# Mutations at the interface of a minibinder and a DUF2383 protein

A tryptophan, set in a helix rich in acidic side chains, marked the site studied on the DUF2383 domain-containing protein from *Colwellia*. The starting binder was a two-helix miniprotein of 68 residues. All structures and outcomes described here were computed, and reflect how a predictive model judged the interface rather than any laboratory measurement.

Target sequence: MRFHQIKEIYQHIKDVNREFETFCQQLLKKTKDERLRMFIHYLIDKQDGNNDYLDTLIKSESHKVTDSWVDEDIEHGLAKKFIEYKQQTILSIDEILAINIEIIETINDWLLLIVDLSTNQTVKEHILDLIERQSQQSHKLVHSAHRMDDM

Starting binder sequence: MSLFSAILRFLRAVRRLFRLARGLRRVVRENGGLPSPEIRALAEALEAQEREVERTERAVERERRRRQ

In silico complex, binder last:
Amino acid sequence: MRFHQIKEIYQHIKDVNREFETFCQQLLKKTKDERLRMFIHYLIDKQDGNNDYLDTLIKSESHKVTDSWVDEDIEHGLAKKFIEYKQQTILSIDEILAINIEIIETINDWLLLIVDLSTNQTVKEHILDLIERQSQQSHKLVHSAHRMDDM
Amino acid sequence: MSLFSAILRFLRAVRRLFRLARGLRRVVRENGGLPSPEIRALAEALEAQEREVERTERAVERERRRRQ
Repeated sequence: MRFHQIKEIYQHIKDVNREFETFCQQLLKKTKDERLRMFIHYLIDKQDGNNDYLDTLIKSESHKVTDSWVDEDIEHGLAKKFIEYKQQTILSIDEILAINIEIIETINDWLLLIVDLSTNQTVKEHILDLIERQSQQSHKLVHSAHRMDDM
Repeated sequence: MSLFSAILRFLRAVRRLFRLARGLRRVVRENGGLPSPEIRALAEALEAQEREVERTERAVERERRRRQ
């Protein structure tokens, strides 16, 4: 996979968020527990909000990630599907949270590698801002899951 | 192994791959591009981690197929 503009990076993240959202929708079809359904809906809403935010960045972004990027080091990124989850077992709040947290952290480590490869300071700053936003979201998800356990 | 566990193992393997790649780049830069035992060890660890990513990816695909 090769990226030429920073908006392509944002689009890739949107695609991963949609895959996780689809995974969550599949879980909803099998989930009857109201607390678990509330948490899954919360996660879906967060993916929608994240993709809306990325859309604003894509529309405003004019910078290019051109010629400086080696696709080979990134081909092991997030391109693999996990959305066709057909297992009969219902996942717990902790299990779903673990998957979402791991996705966020994997995206952030990928973005940090892109920062290291980039020579454009404006691109670095935009990606670092996104990393920080995602880290804050990760913390919020953990806190939200703990509240669901207390309910 | 469940599909859940396979997915987590794959994601963690990919995350470790990125961290090793960043670490290697940093050490090479700090050493002025000169070879060292540390660079060689990280390069070997990176190669091993690439194989682990492939292995965990195959495990996810196997679990998906078993559930179809």

The tryptophan, target W110, met binder F18. The binder's first helix lay along the target from around E95 to L117, while its second helix reached target E84. Each design added one mutation to the reference, meaning the best design so far, which was initially the starting binder.

## Design 1: F10W

Replacing F10 in the binder's first helix with tryptophan left the prediction about unchanged. The phenylalanine had no consistent partner, whereas the larger indole reached target G77, L78 and K81. This added contact brought no evident advantage, and the mutation was not kept.

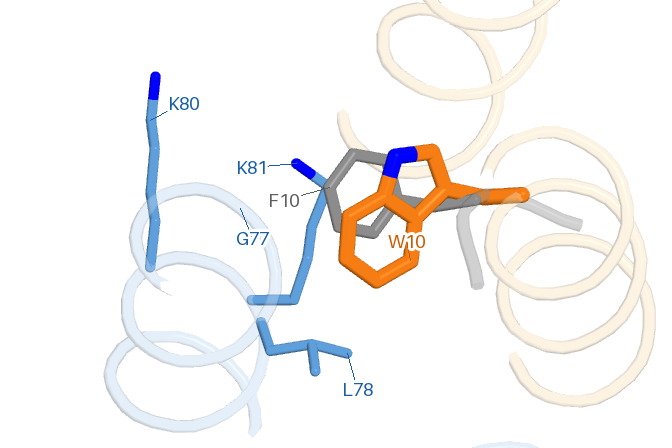
F10W is shown with the old side chain in gray, the new one in orange, and target G77, L78, K80 and K81 in blue. Each close-up shows one of several predicted models, with close polar atoms joined by dashes; the text goes by what most predictions agree on, which may be fewer bonds.

## Design 2: F18W

F18W, further along the first helix, was disfavored by the calculation. F18 had rested against target T106, D109 and W110, but the variant could not be placed with confidence. The space beside W110 may have suited a phenyl ring better than the bulkier indole.

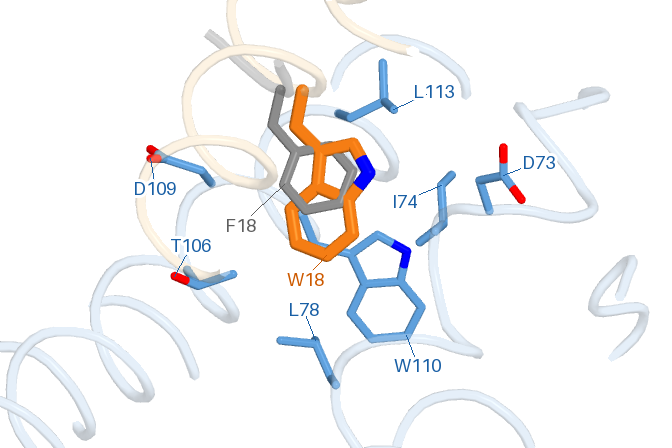
F18W is shown among target D73, I74, L78, T106, D109, W110 and L113.

## Design 3: R12W

By the model, R12W made the binder less likely to bind. This first-helix arginine had lain against target E102 and formed a salt bridge with it; with tryptophan, the binding arrangement became uncertain. Loss of the charge pair was a plausible cause.

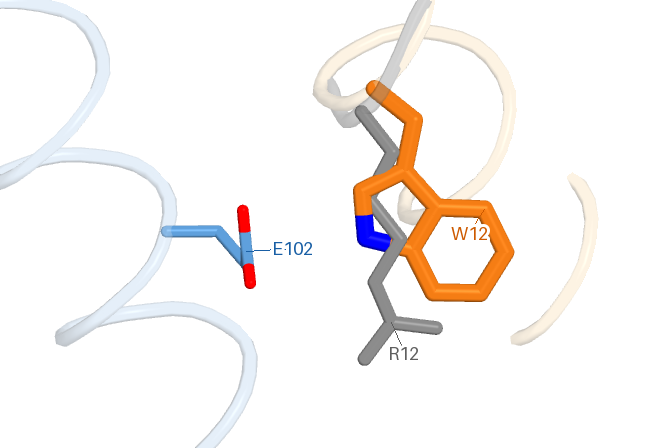
R12W is shown beside target E102.

## Design 4: L8V

The calculation also disfavored L8V. From the first helix, L8 had reached target A98, I99 and E102, while the valine variant had no reliable placement. Valine is shorter and less suited to helices, so either reach or helix stability may have suffered.

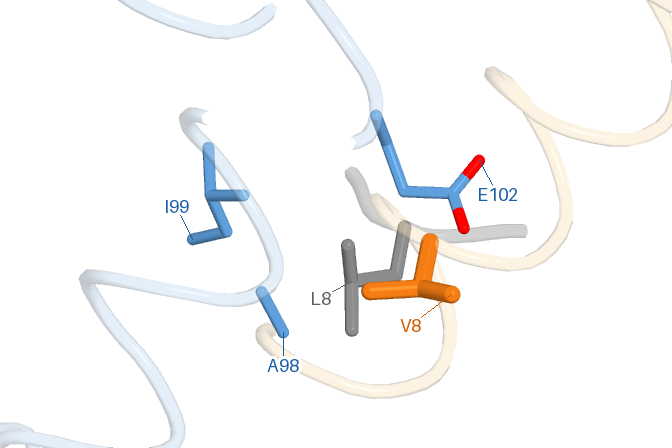
L8V is shown with target A98, I99 and E102.

## Design 5: F18R

F18R was strongly disfavored by the calculation. Without the ring against target T106, D109 and W110, the model found no convincing complex, even though D109 might have offered arginine an opposite charge. Together with F18W, this suggested a preference for a nonpolar side chain of about phenylalanine's size.

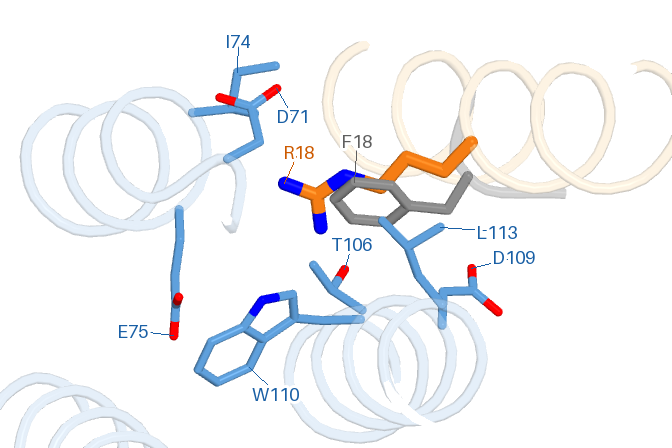
F18R is shown among target D71, I74, E75, T106, D109, W110 and L113.

## Design 6: E54F

E54F, in the second helix, was neither favored nor disfavored. Neither side chain made a lasting contact with the target. Elsewhere, the salt bridge from binder R64 to target E84 disappeared without apparent cost. The starting binder remained the reference.

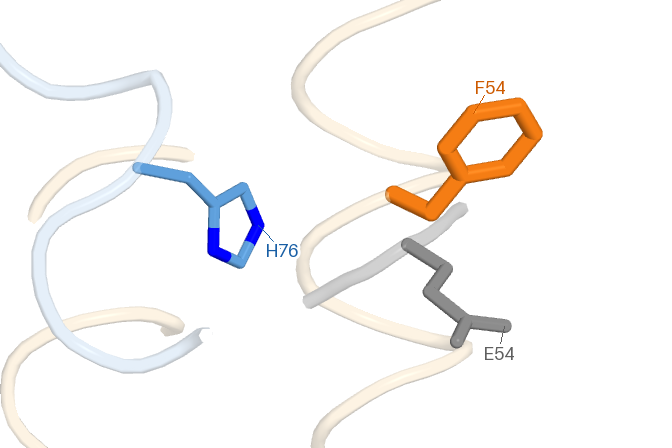
E54F is shown with target H76.

## Design 7: R67E

The charge reversal R67E, near the end of the second helix, was favored by the calculation and became the reference. The arginine had only grazed target K86, Q87 and Q88, and the glutamate brushed the same loop along with T89. Binder R15 gained contact with target T106, while binder R64 lost its salt bridge to target E84. An acid may have been more compatible with nearby K86, although such faint contacts did not establish a cause.

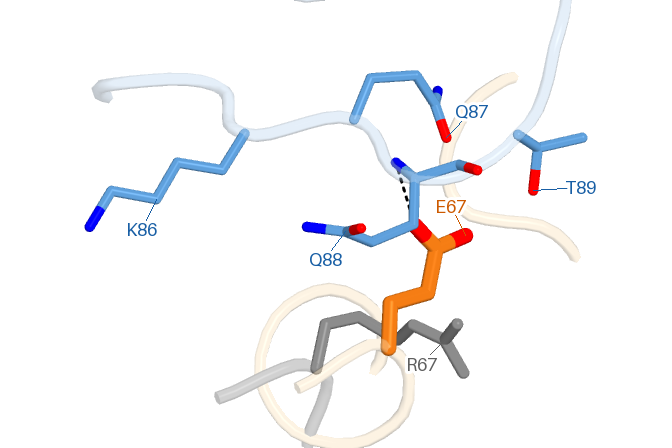
R67E is shown beside target K86, Q87, Q88 and T89.

## Design 8: R64A

Added to R67E, R64A made the binder more likely to bind, by the model, and was carried forward. This second-helix arginine had merely skimmed target E84 and K86. The alanine settled against target Y85, and binder I7 gained contact with target I99. Trimming a long, loosely engaged side chain may have let the surfaces fit more closely.

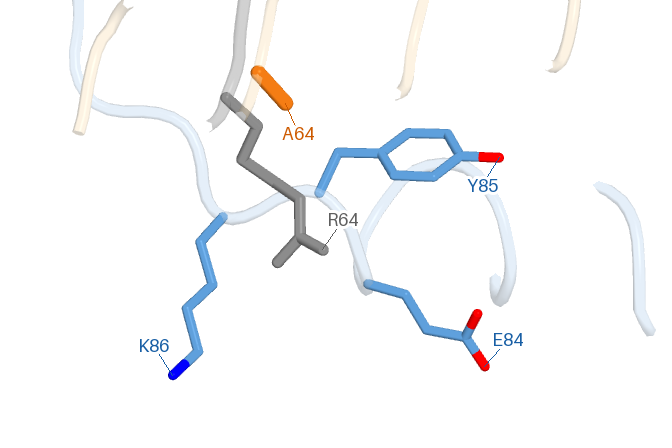
R64A is shown with target E84, Y85 and K86.

## Design 9: R15Q

The calculation strongly disfavored R15Q relative to the new reference. In the middle of the first helix, R15 had lain against target E102, E105 and T106 and formed salt bridges with E102, E105 and D109. Glutamine touched only E105, and the binder adopted a different pose. A neutral amide apparently could not replace the positive charge within this acidic cluster.

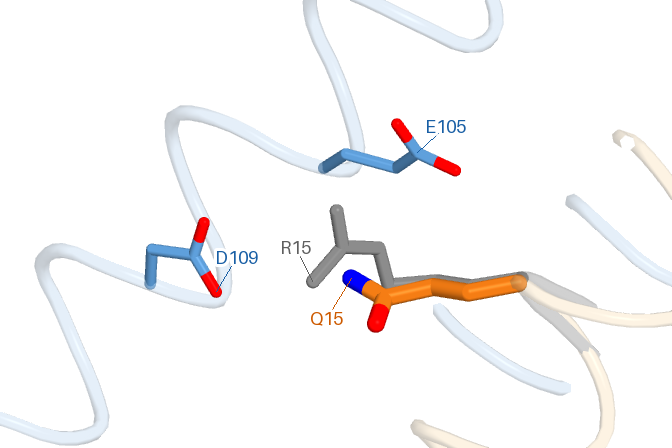
R15Q is shown near target E105 and D109, with the old binder laid onto the new pose.

## Design 10: V60K

With V60K, the binder was far less likely to bind, by the model. V60, on the second helix, had leaned on target Y85, whereas the lysine variant could not be positioned reliably. A long, charged side chain was probably ill suited to this nonpolar contact.

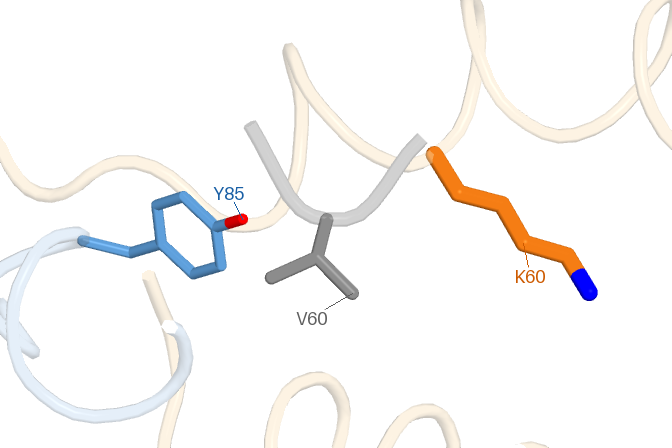
V60K is shown beside target Y85, with the variant laid onto the earlier design's pose.

## Design 11: R15I

R15I was heavily disfavored by the calculation. Isoleucine could not reproduce the arginine's salt bridges to target E102, E105 and D109, and no dependable pose emerged. Since polar and hydrophobic replacements both fared badly, the charge and reach of arginine seemed to be what mattered.

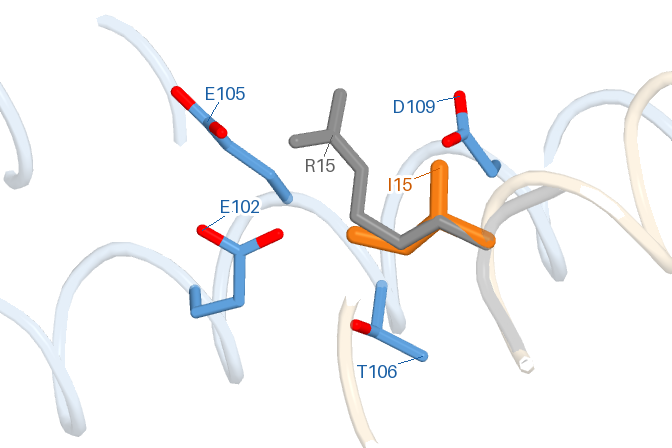
R15I is shown with target E102, E105, T106 and D109, with the variant laid onto the earlier design's pose.

## Design 12: V14T

V14T, in the first helix, made binding far less likely in the model. Valine had sat against target L78 and T106. With threonine the binder shifted, leaving that residue in glancing contact with target S135 and separating binder L8 from target A98 and I99. Because the two side chains are similar in shape, the likely difficulty was a hydroxyl group in a largely nonpolar environment.

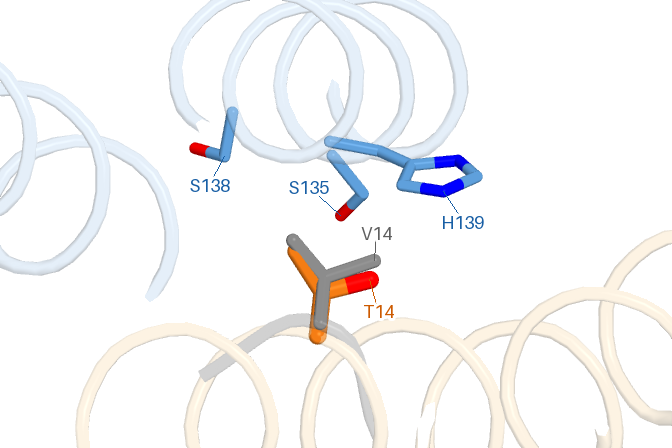
V14T is shown near target S135, S138 and H139, with the old binder laid onto the new pose.

## Design 13: F4L

F4L, near the start of the first helix, was disfavored by the calculation. Phenylalanine had covered target E95, A98 and I99; leucine kept E95 and I99 but exchanged A98 for L91. Binder E67 gained contact with target Q87, but binder I7 and R15 lost their packing against target I99 and E102, respectively. The larger ring may have helped to seat the helix.

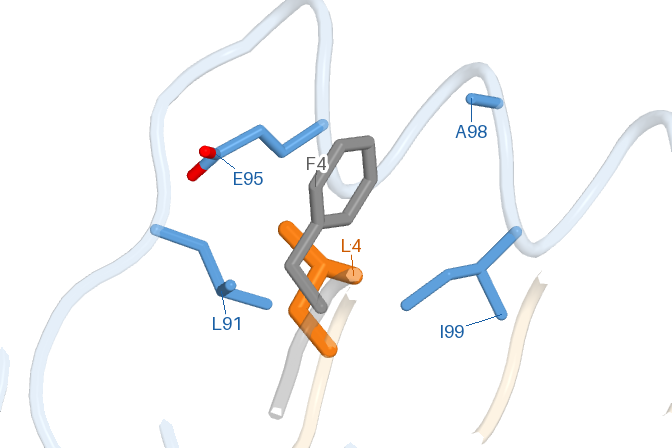
F4L is shown with target L91, E95, A98 and I99.

## Design 14: R25H

The calculation favored R25H, which joined R64A and R67E in the reference. Late in the first helix, the arginine had rested on target L117. Histidine contacted both D116 and L117 and formed a hydrogen bond to the D116 backbone. Binder L17 also gained contact with target I74, and binder V60 with target K81. The compact, polar ring may have fitted this edge of the site better than a long, flexible chain.

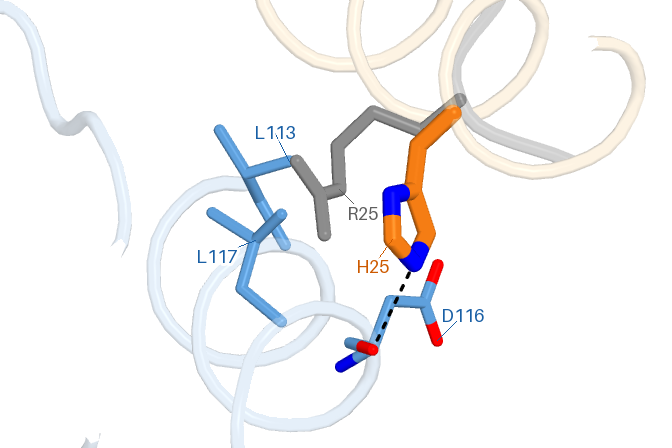
R25H is shown beside target L113, D116 and L117.

## Design 15: L17Y

By the model, L17Y was less likely to bind than the updated reference. Both leucine and tyrosine met target I74 from the first helix, so the contacts did not explain the difference.

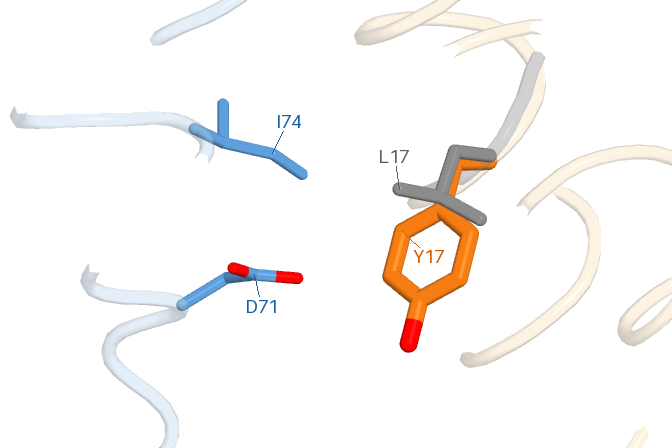
L17Y is shown with target D71 and I74.

## Design 16: F10S

F10S made little difference to the prediction and was not adopted. In this reference, F10 lay against target L78 and K81; serine kept the K81 contact and added a hydrogen bond to it. Binder L11 and V14 gained contact with target K81 and G77, respectively, while binder E50 approached the like-charged target D73. Target K81 also lost its packing with binder E57 and V60 and its salt bridge with binder E61. These gains and losses may have offset one another.

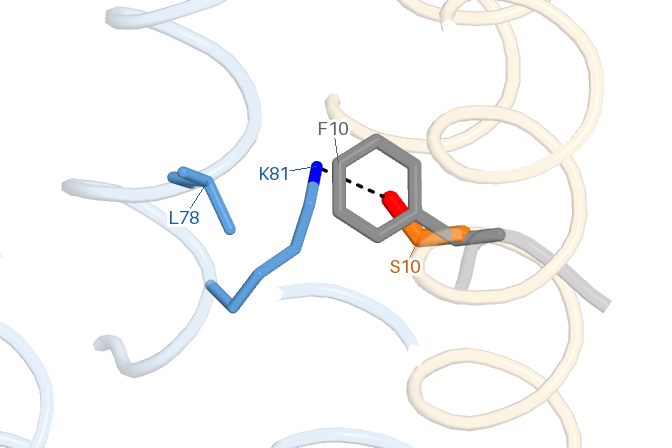
F10S is shown beside target L78 and K81.

## Design 17: R12Y

R12Y was disfavored by the calculation. Tyrosine still lay against target E102 but could not form the salt bridge, and binder V60 lost contact with target K81. As with R12W, an aromatic ring appeared to be a poor substitute for positive charge.

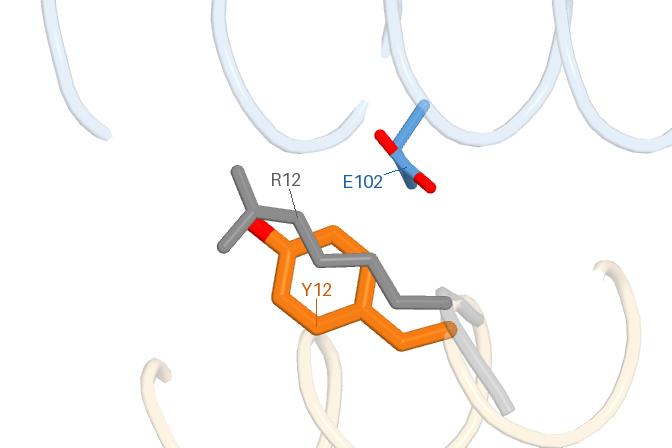
R12Y is shown with target E102.

## The final design

The best design combined R25H, R64A and R67E. The calculation strongly favored it over the starting binder and predicted its interface with confidence.

Final binder sequence: MSLFSAILRFLRAVRRLFRLARGLHRVVRENGGLPSPEIRALAEALEAQEREVERTERAVEREARREQ

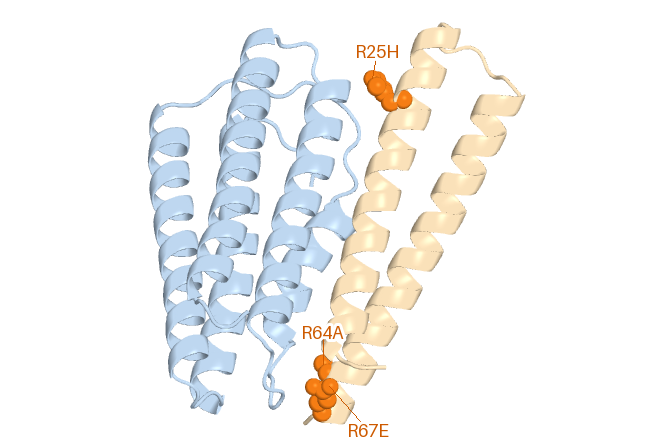
The whole final complex is shown with the target in pale blue, the binder in pale orange, and the side chains changed by R25H, R64A and R67E as orange spheres.

## What the predictions favored at this site

The first helix carried most of the interface. The predictions favored nonpolar side chains of particular sizes along it: binder F4 and L8 against target I99, V14 against T106, L17 against I74, and F18 against W110. Beside these, they favored arginine at binder position 12, facing target E102, and especially at position 15, facing E102, E105 and D109.

At the edges, the calculation preferred histidine at binder position 25 near target D116, valine at 60 and a small alanine at 64 near target Y85, and glutamate at 67, which hydrogen-bonded to target T89 in the final complex. Each retained mutation removed an arginine, suggesting that even on this acidic target, positive charge helped mainly where it had well-placed partners. Binder positions 10 and 54 tolerated the substitutions tried.

The changes most to be avoided, by the model, were removing the charge of binder R15 and introducing polarity or charge at V14, F18 or V60. Smaller side chains at positions 4 and 8, larger ones at 17 and 18, and aromatic replacements at 12 were also disfavored.